Nanobody variants against glutaredoxin

The target is glutaredoxin: MAGRLDRTIRHADFAPMAKIEMYTQPWCPYCDRARALLTRKGAAFEEKEAPNGSALRKEAQERSGRTSVPQIFIDGASIGGSDELAALDRAGKLDALLVG

The starting nanobody, numbered sequentially rather than by an antibody scheme: QVQLVESGGGLVQAGGSLRLSCAASGFTVSDYAMGWYRQAPGKQRELVAAILEDGFTKYADFVKGRFTISRGNAKNTVYLQMNSLSVEDTAVYYCATSGPDGWSGDYYDYWGQGTQVTVSS

Predicted complex (target, then binder):
């Protein structure tokens, strides 16, 4: 993407800009952990509520190869779930993915 | 066979305390998400507190400061310390876990039979 974005969309030249999708369900502590991490990073994300048996759960399974939630996609690439997201952060690799 | 058995419920005066226990068998409590939920008559079941294997905790907004979830790994048991109880806390309290397997396909949700907590004014 060429050019500078509005300050309200970018807090700095390197503010998170990746497209992030997260499939979730109600009553999901792992989903809560993933939300907390992304929020701490200042990353916006689209949450897709995907209860078991729903069309969105089937979509998440087809895209990730996994049956569980959360399932997180960054710029269309499957990251996995809450454990994988946390592992990327601990390894110092998440910030770069969030920039896009 | 996953099994969860709650205990420690009962009748308590407002302002009092109770400690709920959830003895687990068939899995190790430190390996999975564990949670306490409650349901009052005519209401939907709601989260009270949860603890993940890495120590992340979540409390419902109504709990802040009054309840504490913890694990006793030597006894394979999860606890809910409930302080400053009020009448609004009256409910059946359930222990739950994602567990090692399940039918949901996302988190393996196993539930105990519940323990009644009744807070009198």
């Amino acid at each position: 993407m060429a050019g500078r974005l509005d300050r309200t969309i970018r807090h700095a030249d390197f503010a998170p800009m990746a497209k992030i999708e997260m499939y979730t369900q109600p009553w999901c502590p792992y989903c809560d952990r993933a939300r907390a991490l992304l929020t701490r990073k200042g990353a916006a994300f689209e949450e897709k509520e995907a209860p078991n048996g729903s069309a969105l759960r089937k979509e998440a399974q087809e895209r990730s190869g996994r049956t569980s939630v959360p399932q997180i996609f960054i710029d269309g690439a499957s990251i996995g779930g809450s454990d994988e997201l946390a592992a990327l952060d601990r390894a110092g690799k998440l910030d770069a993915l969030l920039v896009g | 066979q996953v099994q969860l058995v709650e205990s420690g419920g009962g009748l308590v005066q407002a302002g009092g305390s109770l400690r709920l226990s959830c003895a687990a068998s068939g899995f190790t409590v430190s390996d999975y998400a564990m949670g306490w939920y409650r349901q009052a008559p005519g209401k939907q079941r709601e989260l009270v507190a949860a603890i993940l294997e890495d120590g992340f905790t979540k409390y419902a907004d109504f709990v802040k400061g009054r309840f504490t979830i913890s694990r006793g790994n030597a006894k394979n048991t999860v606890y809910l310390q409930m302080n400053s109880l009020s009448v609004e806390d009256t409910a059946v309290y359930y222990c739950a876990t994602s567990g090692p397997d399940g039918w949901s396909g996302d988190y393996y949700d196993y539930w105990g039979q519940g323990t009644q907590v009744t807070v009198s004014s």

All structures and binding outcomes here are computed, not measured.

Trial 1. A50Q+E53M+F56W changes the binder's CDR2, where Ala50 rests on target Pro29, Glu53 hydrogen-bonds to target Tyr30, and Phe56 covers target Asp32, Arg33 and Ala36. The swaps leave the predicted hold about as it was, so the starting design remains the current lead. Gln50 adds a hydrogen bond to target Asp32, and binder Asp106 and Tyr108 bond to the target backbone. However, Met53 only grazes target Tyr30, Trp56 loses target Ala36, and binder Asp54 no longer lies against target Arg33, so gains and losses may cancel.

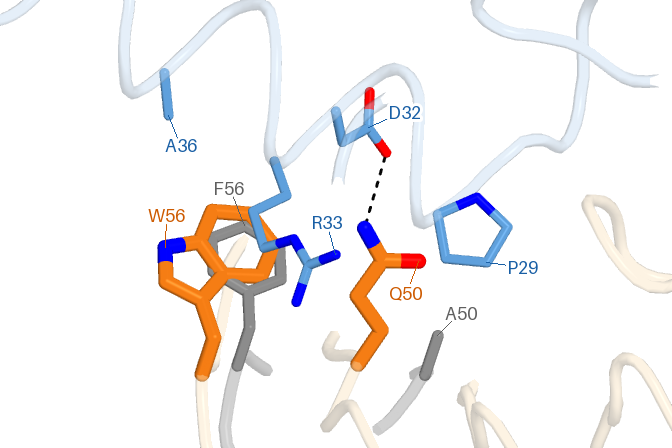
F56W and A50Q beside target Pro29, Asp32, Arg33 and Ala36, with old side chains gray, new ones orange and target residues blue. These views use one predicted model apiece and draw its polar contacts as dashes; the text goes by what most predictions agree on, which may be fewer bonds.

Trial 2. F56D puts a short acid in place of the ring lying across target Asp32, Arg33 and Ala36. Grafting it onto the current lead greatly loosens the predicted grip. The variant cannot be placed reliably on the target. It probably loses nonpolar cover over the helix while bringing a negative charge near target Asp32.

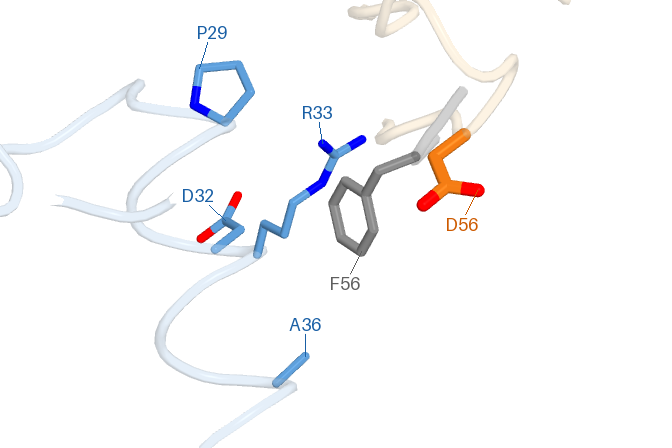
F56D with target Pro29, Asp32, Arg33 and Ala36.

Trial 3. D54N+G105Q+D106G alters Asp54, which forms a salt bridge with target Arg33, and two CDR3 residues: Gly105 skims target Asn52, Arg57, Thr67 and Ser68, and Asp106 skims target Gln25. According to the prediction, the binder becomes far worse at holding the target. No dependable complex emerges. Losing the salt bridge could be responsible, as could moving a flexible glycine within the loop.

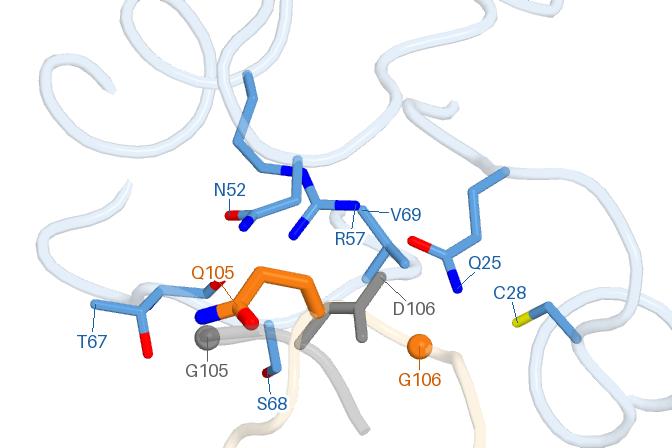
G105Q and D106G, laid onto the earlier design's pose, near target Gln25, Asn52, Arg57 and Thr67.

Trial 4. L52D replaces the CDR2 leucine nestled against target Pro29, Tyr30 and Arg33. This variant is expected to bind far worse, and its position on the target is uncertain. A proline ring, an aromatic ring and an arginine's carbon stem make a largely nonpolar seat, which probably cannot repay the cost of stripping water from aspartate.

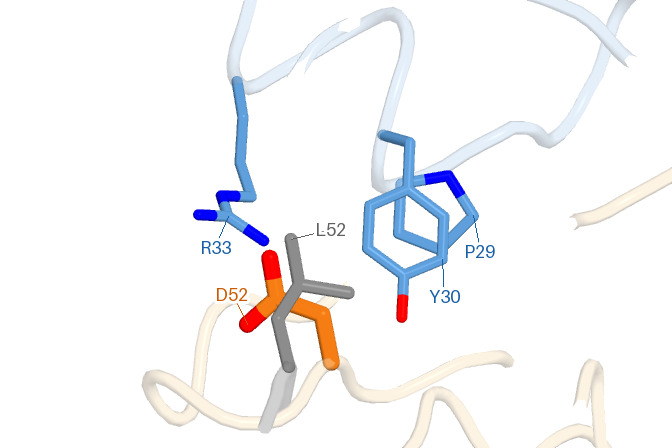
L52D against target Pro29, Tyr30 and Arg33.

Trial 5. L52A+K58S+W103S shortens that same leucine, along with Lys58, which leans on target Asp32, and Trp103, which has no steady partner on the target. All told, the variant is predicted to bind much more weakly. No trustworthy contacts can be read from it. Alanine may leave the leucine's seat underfilled, but the other swaps could share the blame.

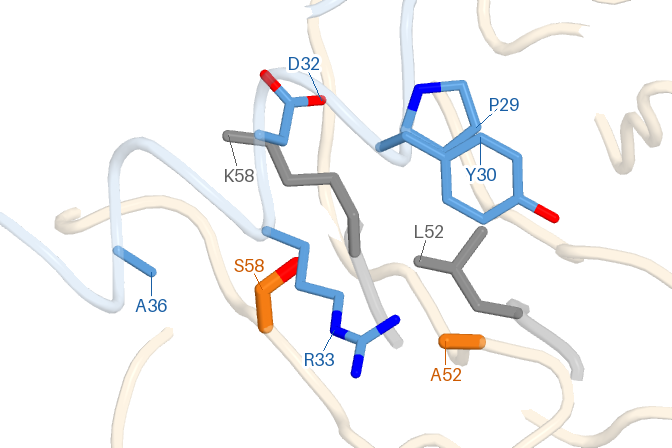
L52A and K58S with target Pro29, Tyr30, Asp32 and Arg33.

Trial 6. A50Y+E53W+D106S puts large rings where Ala50 meets target Pro29 and Glu53 bonds to target Tyr30, and trims Asp106 beside target Gln25. The swaps leave the modelled hold far looser than the current lead's, with no settled binding geometry. Crowding against the target helix is a plausible cause, though this trial isolates no single swap.

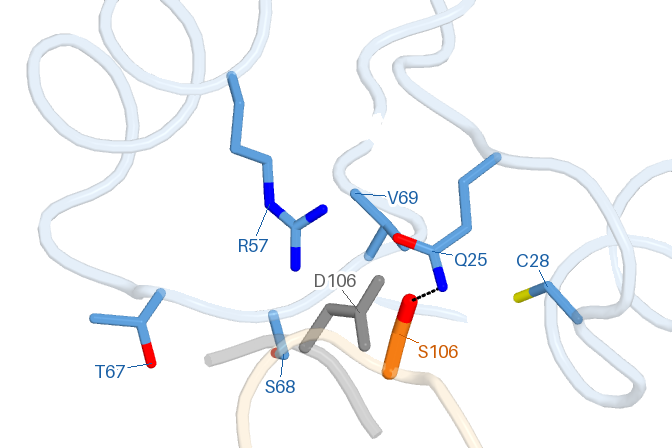
D106S near target Gln25, Cys28, Thr67 and Val69.

Trial 7. S104E lengthens and charges a CDR3 residue that only brushes target Arg57. Grafting it onto the current lead improves the predicted grip, and the swap is carried forward. Glu104 makes only a glancing contact with target Thr67, in a loop, which does not explain the gain.

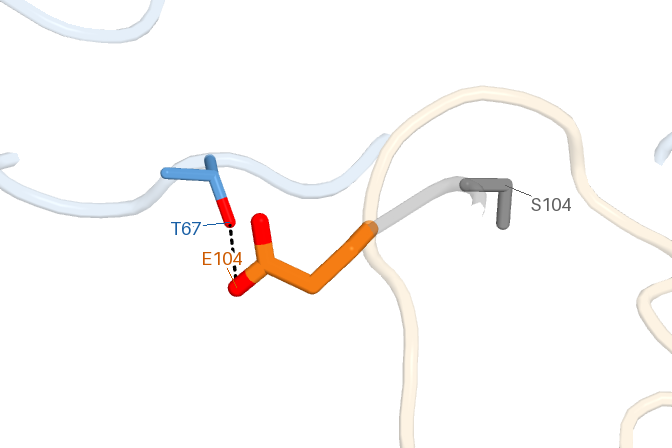
S104E beside target Thr67, with the old binder laid onto the new pose.

Trial 8. A33L enlarges the CDR1 alanine that sits against target Tyr30. According to the prediction, it makes the binder worse at holding the target. Leu33 reaches target Pro29 as well as Tyr30, and binder Tyr107 settles on target Cys28 and Val69, but binder Trp111 comes away from target Trp27. In this lead, accommodating the larger side chain may disturb packing elsewhere.

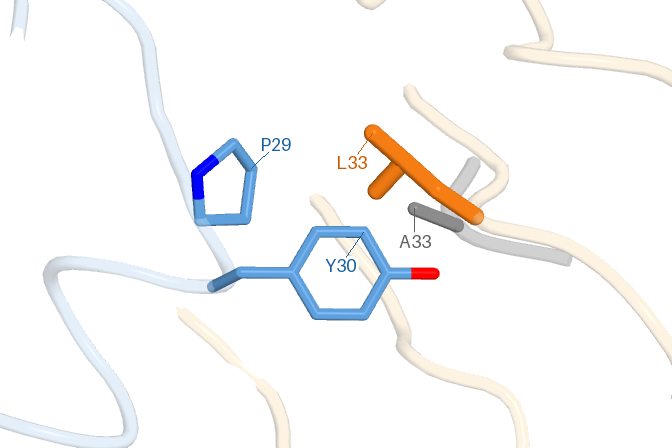
A33L with target Pro29 and Tyr30.

Trial 9. E53W replaces the glutamate that lies against target Tyr30 and hydrogen-bonds to it, close to the like charge of target Asp83. The variant is expected to bind far worse, and no reliable arrangement is found. Any relief of repulsion seems to be outweighed. Since methionine is tolerated here among the swaps of trial 1, tryptophan's rigid bulk is a likelier cause than the lost hydrogen bond alone.

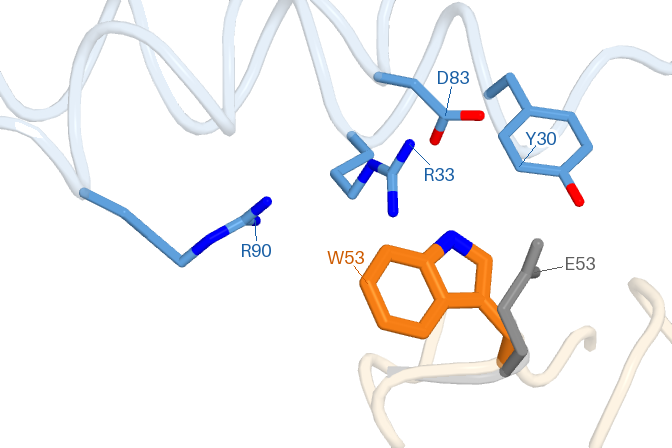
E53W, laid onto the earlier design's pose, with target Tyr30, Arg33, Asp83 and Arg90.

Trial 10. Y107L exchanges a CDR3 tyrosine that lightly touches target Gln25 and Trp27 in the current lead. All told, the variant binds more weakly in the prediction. Leu107 retains only the faint contact with target Gln25, while binder Glu104 presses closer to target Thr67. These small changes explain little, though the tyrosine may help shape the loop.

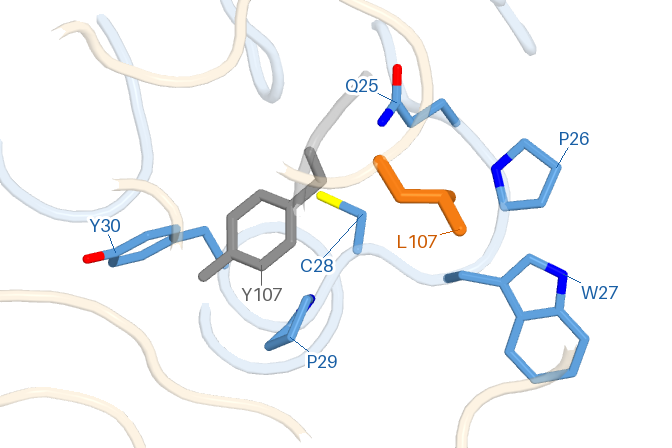
Y107L along the target stretch from Gln25 to Tyr30.

Trial 11. L52E puts a longer acid than aspartate in place of the leucine on target Pro29, Tyr30 and Arg33. It leaves the computed hold far looser, and the binder finds no clear placement. Read with trial 4, this suggests that the seat needs nonpolar packing more than a charge partner for target Arg33.

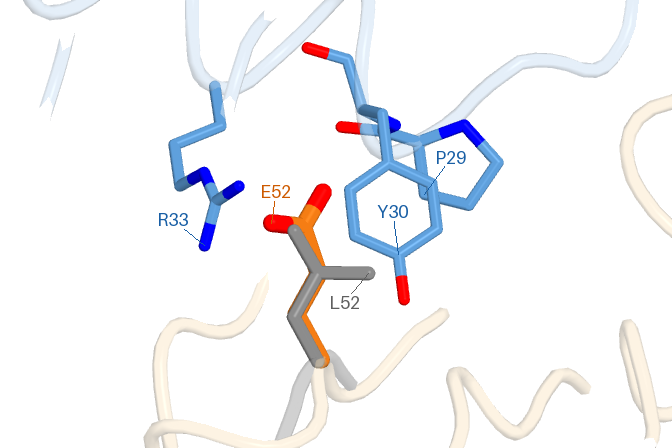
L52E, laid onto the earlier design's pose, against target Pro29, Tyr30 and Arg33.

Trial 12. L52S+E53G+Y108R cuts back Leu52 and Glu53, which both meet target Tyr30, and replaces the CDR3 tyrosine resting on target Pro29. Grafting these onto the current lead sharply loosens the predicted grip. The complex is too uncertain to assign contacts. Each swap could remove packing from the same turn of target helix, and their shares cannot be separated.

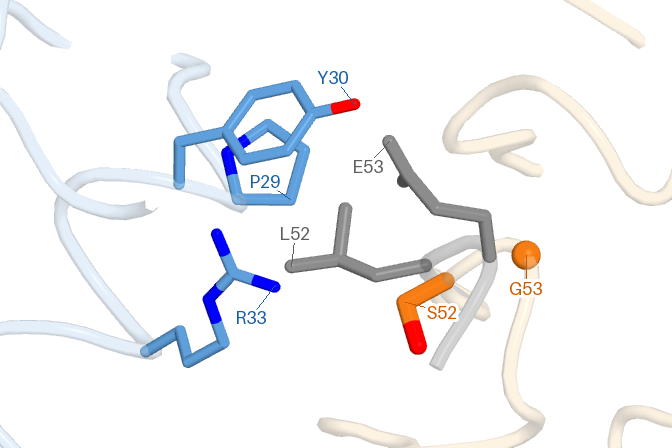
L52S and E53G, laid onto the earlier design's pose, with target Pro29, Tyr30 and Arg33.

Trial 13. F56Y adds a hydroxyl to the ring covering target Asp32, Arg33 and Ala36. According to the prediction, it makes the binder far worse at holding the target, and no convincing fit remains. Size alone is an unlikely reason, given the tryptophan accepted within trial 1. The polar tip may land where it lacks room or a hydrogen-bond partner.

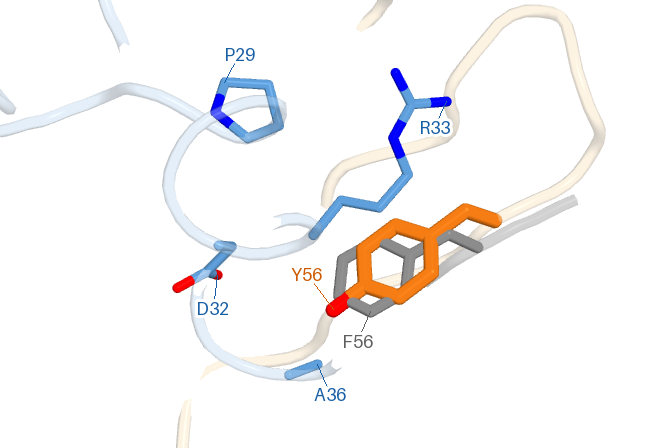
F56Y with target Pro29, Asp32, Arg33 and Ala36.

Trial 14. Y108F removes the hydroxyl from the CDR3 ring on target Pro29. The variant is expected to bind worse. Phe108 still meets that proline, but packing is lost between binder Asp54 and target Arg33, and between binder Trp111 and target Trp27. The hydroxyl may help indirectly, by steadying how the binder sits.

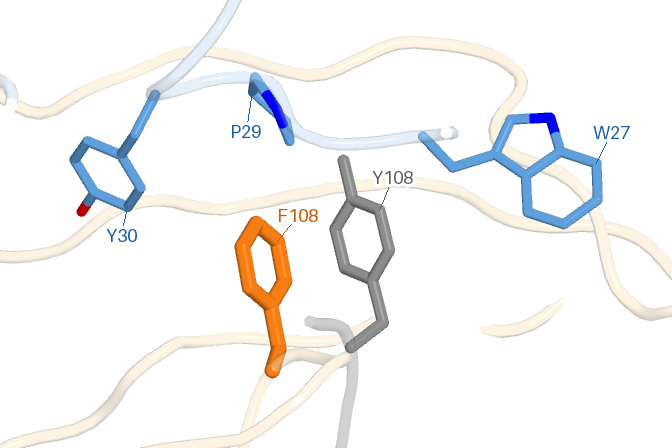
Y108F beside target Trp27, Pro29 and Tyr30.

Trial 15. K58S+W103G+G105Y changes Lys58, which leans on target Asp32; Trp103, which in the current lead lies on target Cys28 and Tyr30; and Gly105, which skims target Gln25, Asn52 and Arg57. All told, the variant is predicted to bind more strongly, and it becomes the current lead. Ser58 touches target Pro29 and hydrogen-bonds to target Asp32, while Gly103 has no steady contact and Tyr105 only grazes target Gln25. Binder Leu47 takes over from Tyr37 and Arg45 against target Trp27, and binder Tyr108 leaves target Pro29. Either the new bond or a reshaped CDR3 could help, so the credit belongs to the set.

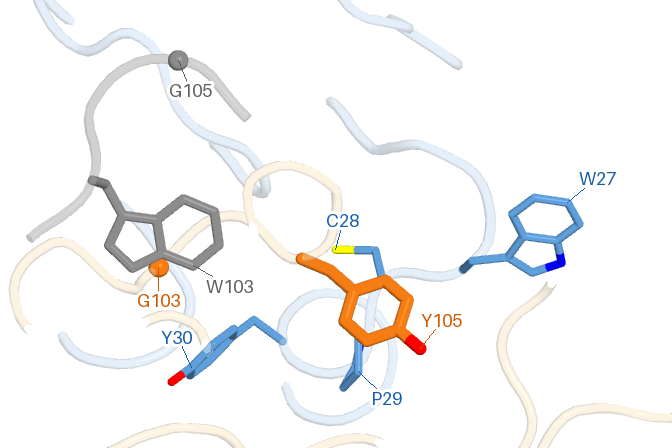
G105Y and W103G with target Trp27, Cys28, Pro29 and Tyr30, the old binder laid onto the new pose.

Trial 16. A33L is applied to this lead, whose Ala33 still sits against target Tyr30. It leaves the predicted hold tighter and is carried forward. Leu33 spans target Pro29 and Tyr30 as in trial 8, but now nothing is lost elsewhere. Removing binder Trp103 from beside target Tyr30 may have made room, although any of the trial 15 swaps could account for the reversal.

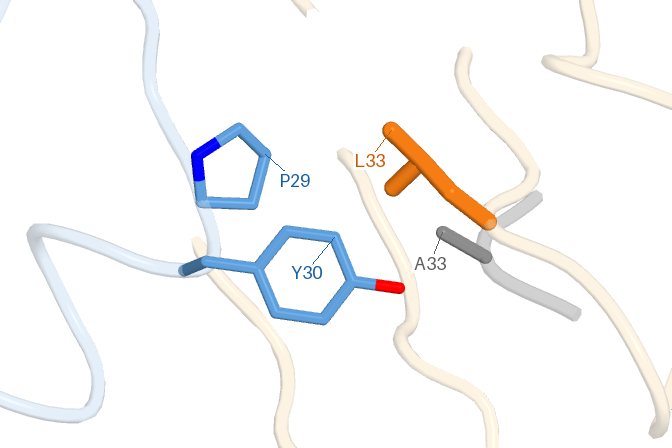
A33L with target Pro29 and Tyr30.

Trial 17. F56R sets a flexible, positive side chain in place of the ring on target Asp32, Arg33 and Ala36. Grafting it onto the current lead greatly loosens the modelled grip, leaving the binding mode unresolved. Arginine could in principle pair with target Asp32, but lost nonpolar packing and repulsion from target Arg33 probably count for more.

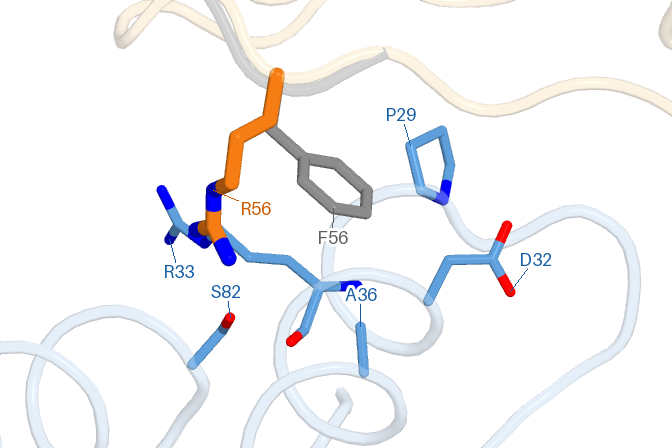
F56R, laid onto the earlier design's pose, near target Asp32, Arg33, Ala36 and Ser82.

Trial 18. L52I+F56S+Y107I changes Leu52 and Phe56, which together cover target Pro29, Tyr30, Asp32, Arg33 and Ala36, and Tyr107, now without a steady target contact. According to the prediction, the binder becomes far worse at holding the target, and it cannot be positioned with confidence. Losing the Phe56 ring fits the earlier single swaps, so the trial says little about isoleucine at either position.

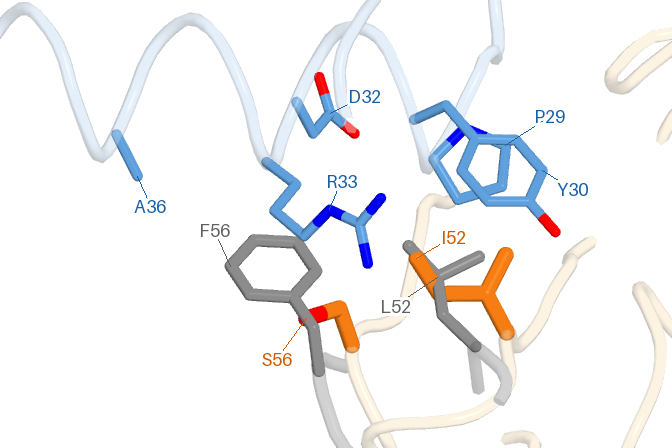
L52I and F56S with target Pro29, Tyr30, Asp32, Arg33 and Ala36.

The best design of the series is that of trial 16, carrying A33L+K58S+W103G+S104E+G105Y. It is predicted to bind far better than the start, with moderate confidence in the modelled interface.

Its sequence: QVQLVESGGGLVQAGGSLRLSCAASGFTVSDYLMGWYRQAPGKQRELVAAILEDGFTSYADFVKGRFTISRGNAKNTVYLQMNSLSVEDTAVYYCATSGPDGGEYDYYDYWGQGTQVTVSS

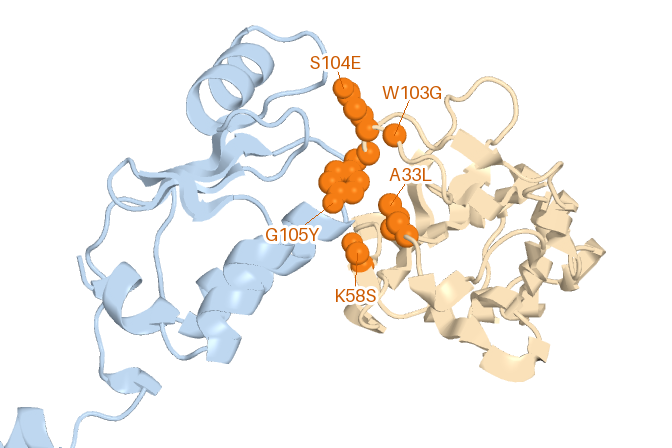
The whole final complex, with the target pale blue, the binder pale orange and side chains that differ from the start as orange spheres.

The predictions favor a binder that covers the target helix from Pro29 to Ala36 with nonpolar side chains, chiefly from CDR2. Binder Leu52 fills the seat formed by target Pro29, Tyr30 and Arg33, and binder Phe56 lays a plain aromatic ring over target Asp32, Arg33 and Ala36. Binder Ala50 adds a small contact on target Pro29, while framework Glu46 and Leu47 meet the target's loop residue Trp27.

Polar partners surround this core in the favored design: binder Glu53 bonds to target Tyr30, binder Asp54 pairs with target Arg33, and binder Ser58 bonds to target Asp32. Ser58 is supported only together with Gly103 and Tyr105, and leucine at binder position 33 helps only with that set in place. Glutamate is preferred to serine at binder position 104, for reasons the contacts do not reveal.

The predictions argue against acids at binder position 52, tryptophan at 53, and a charge or a ring hydroxyl at 56. They also favor keeping the binder's Tyr107 and Tyr108, whose single swaps weaken an earlier lead in the model, even though neither is a main contact in the final complex.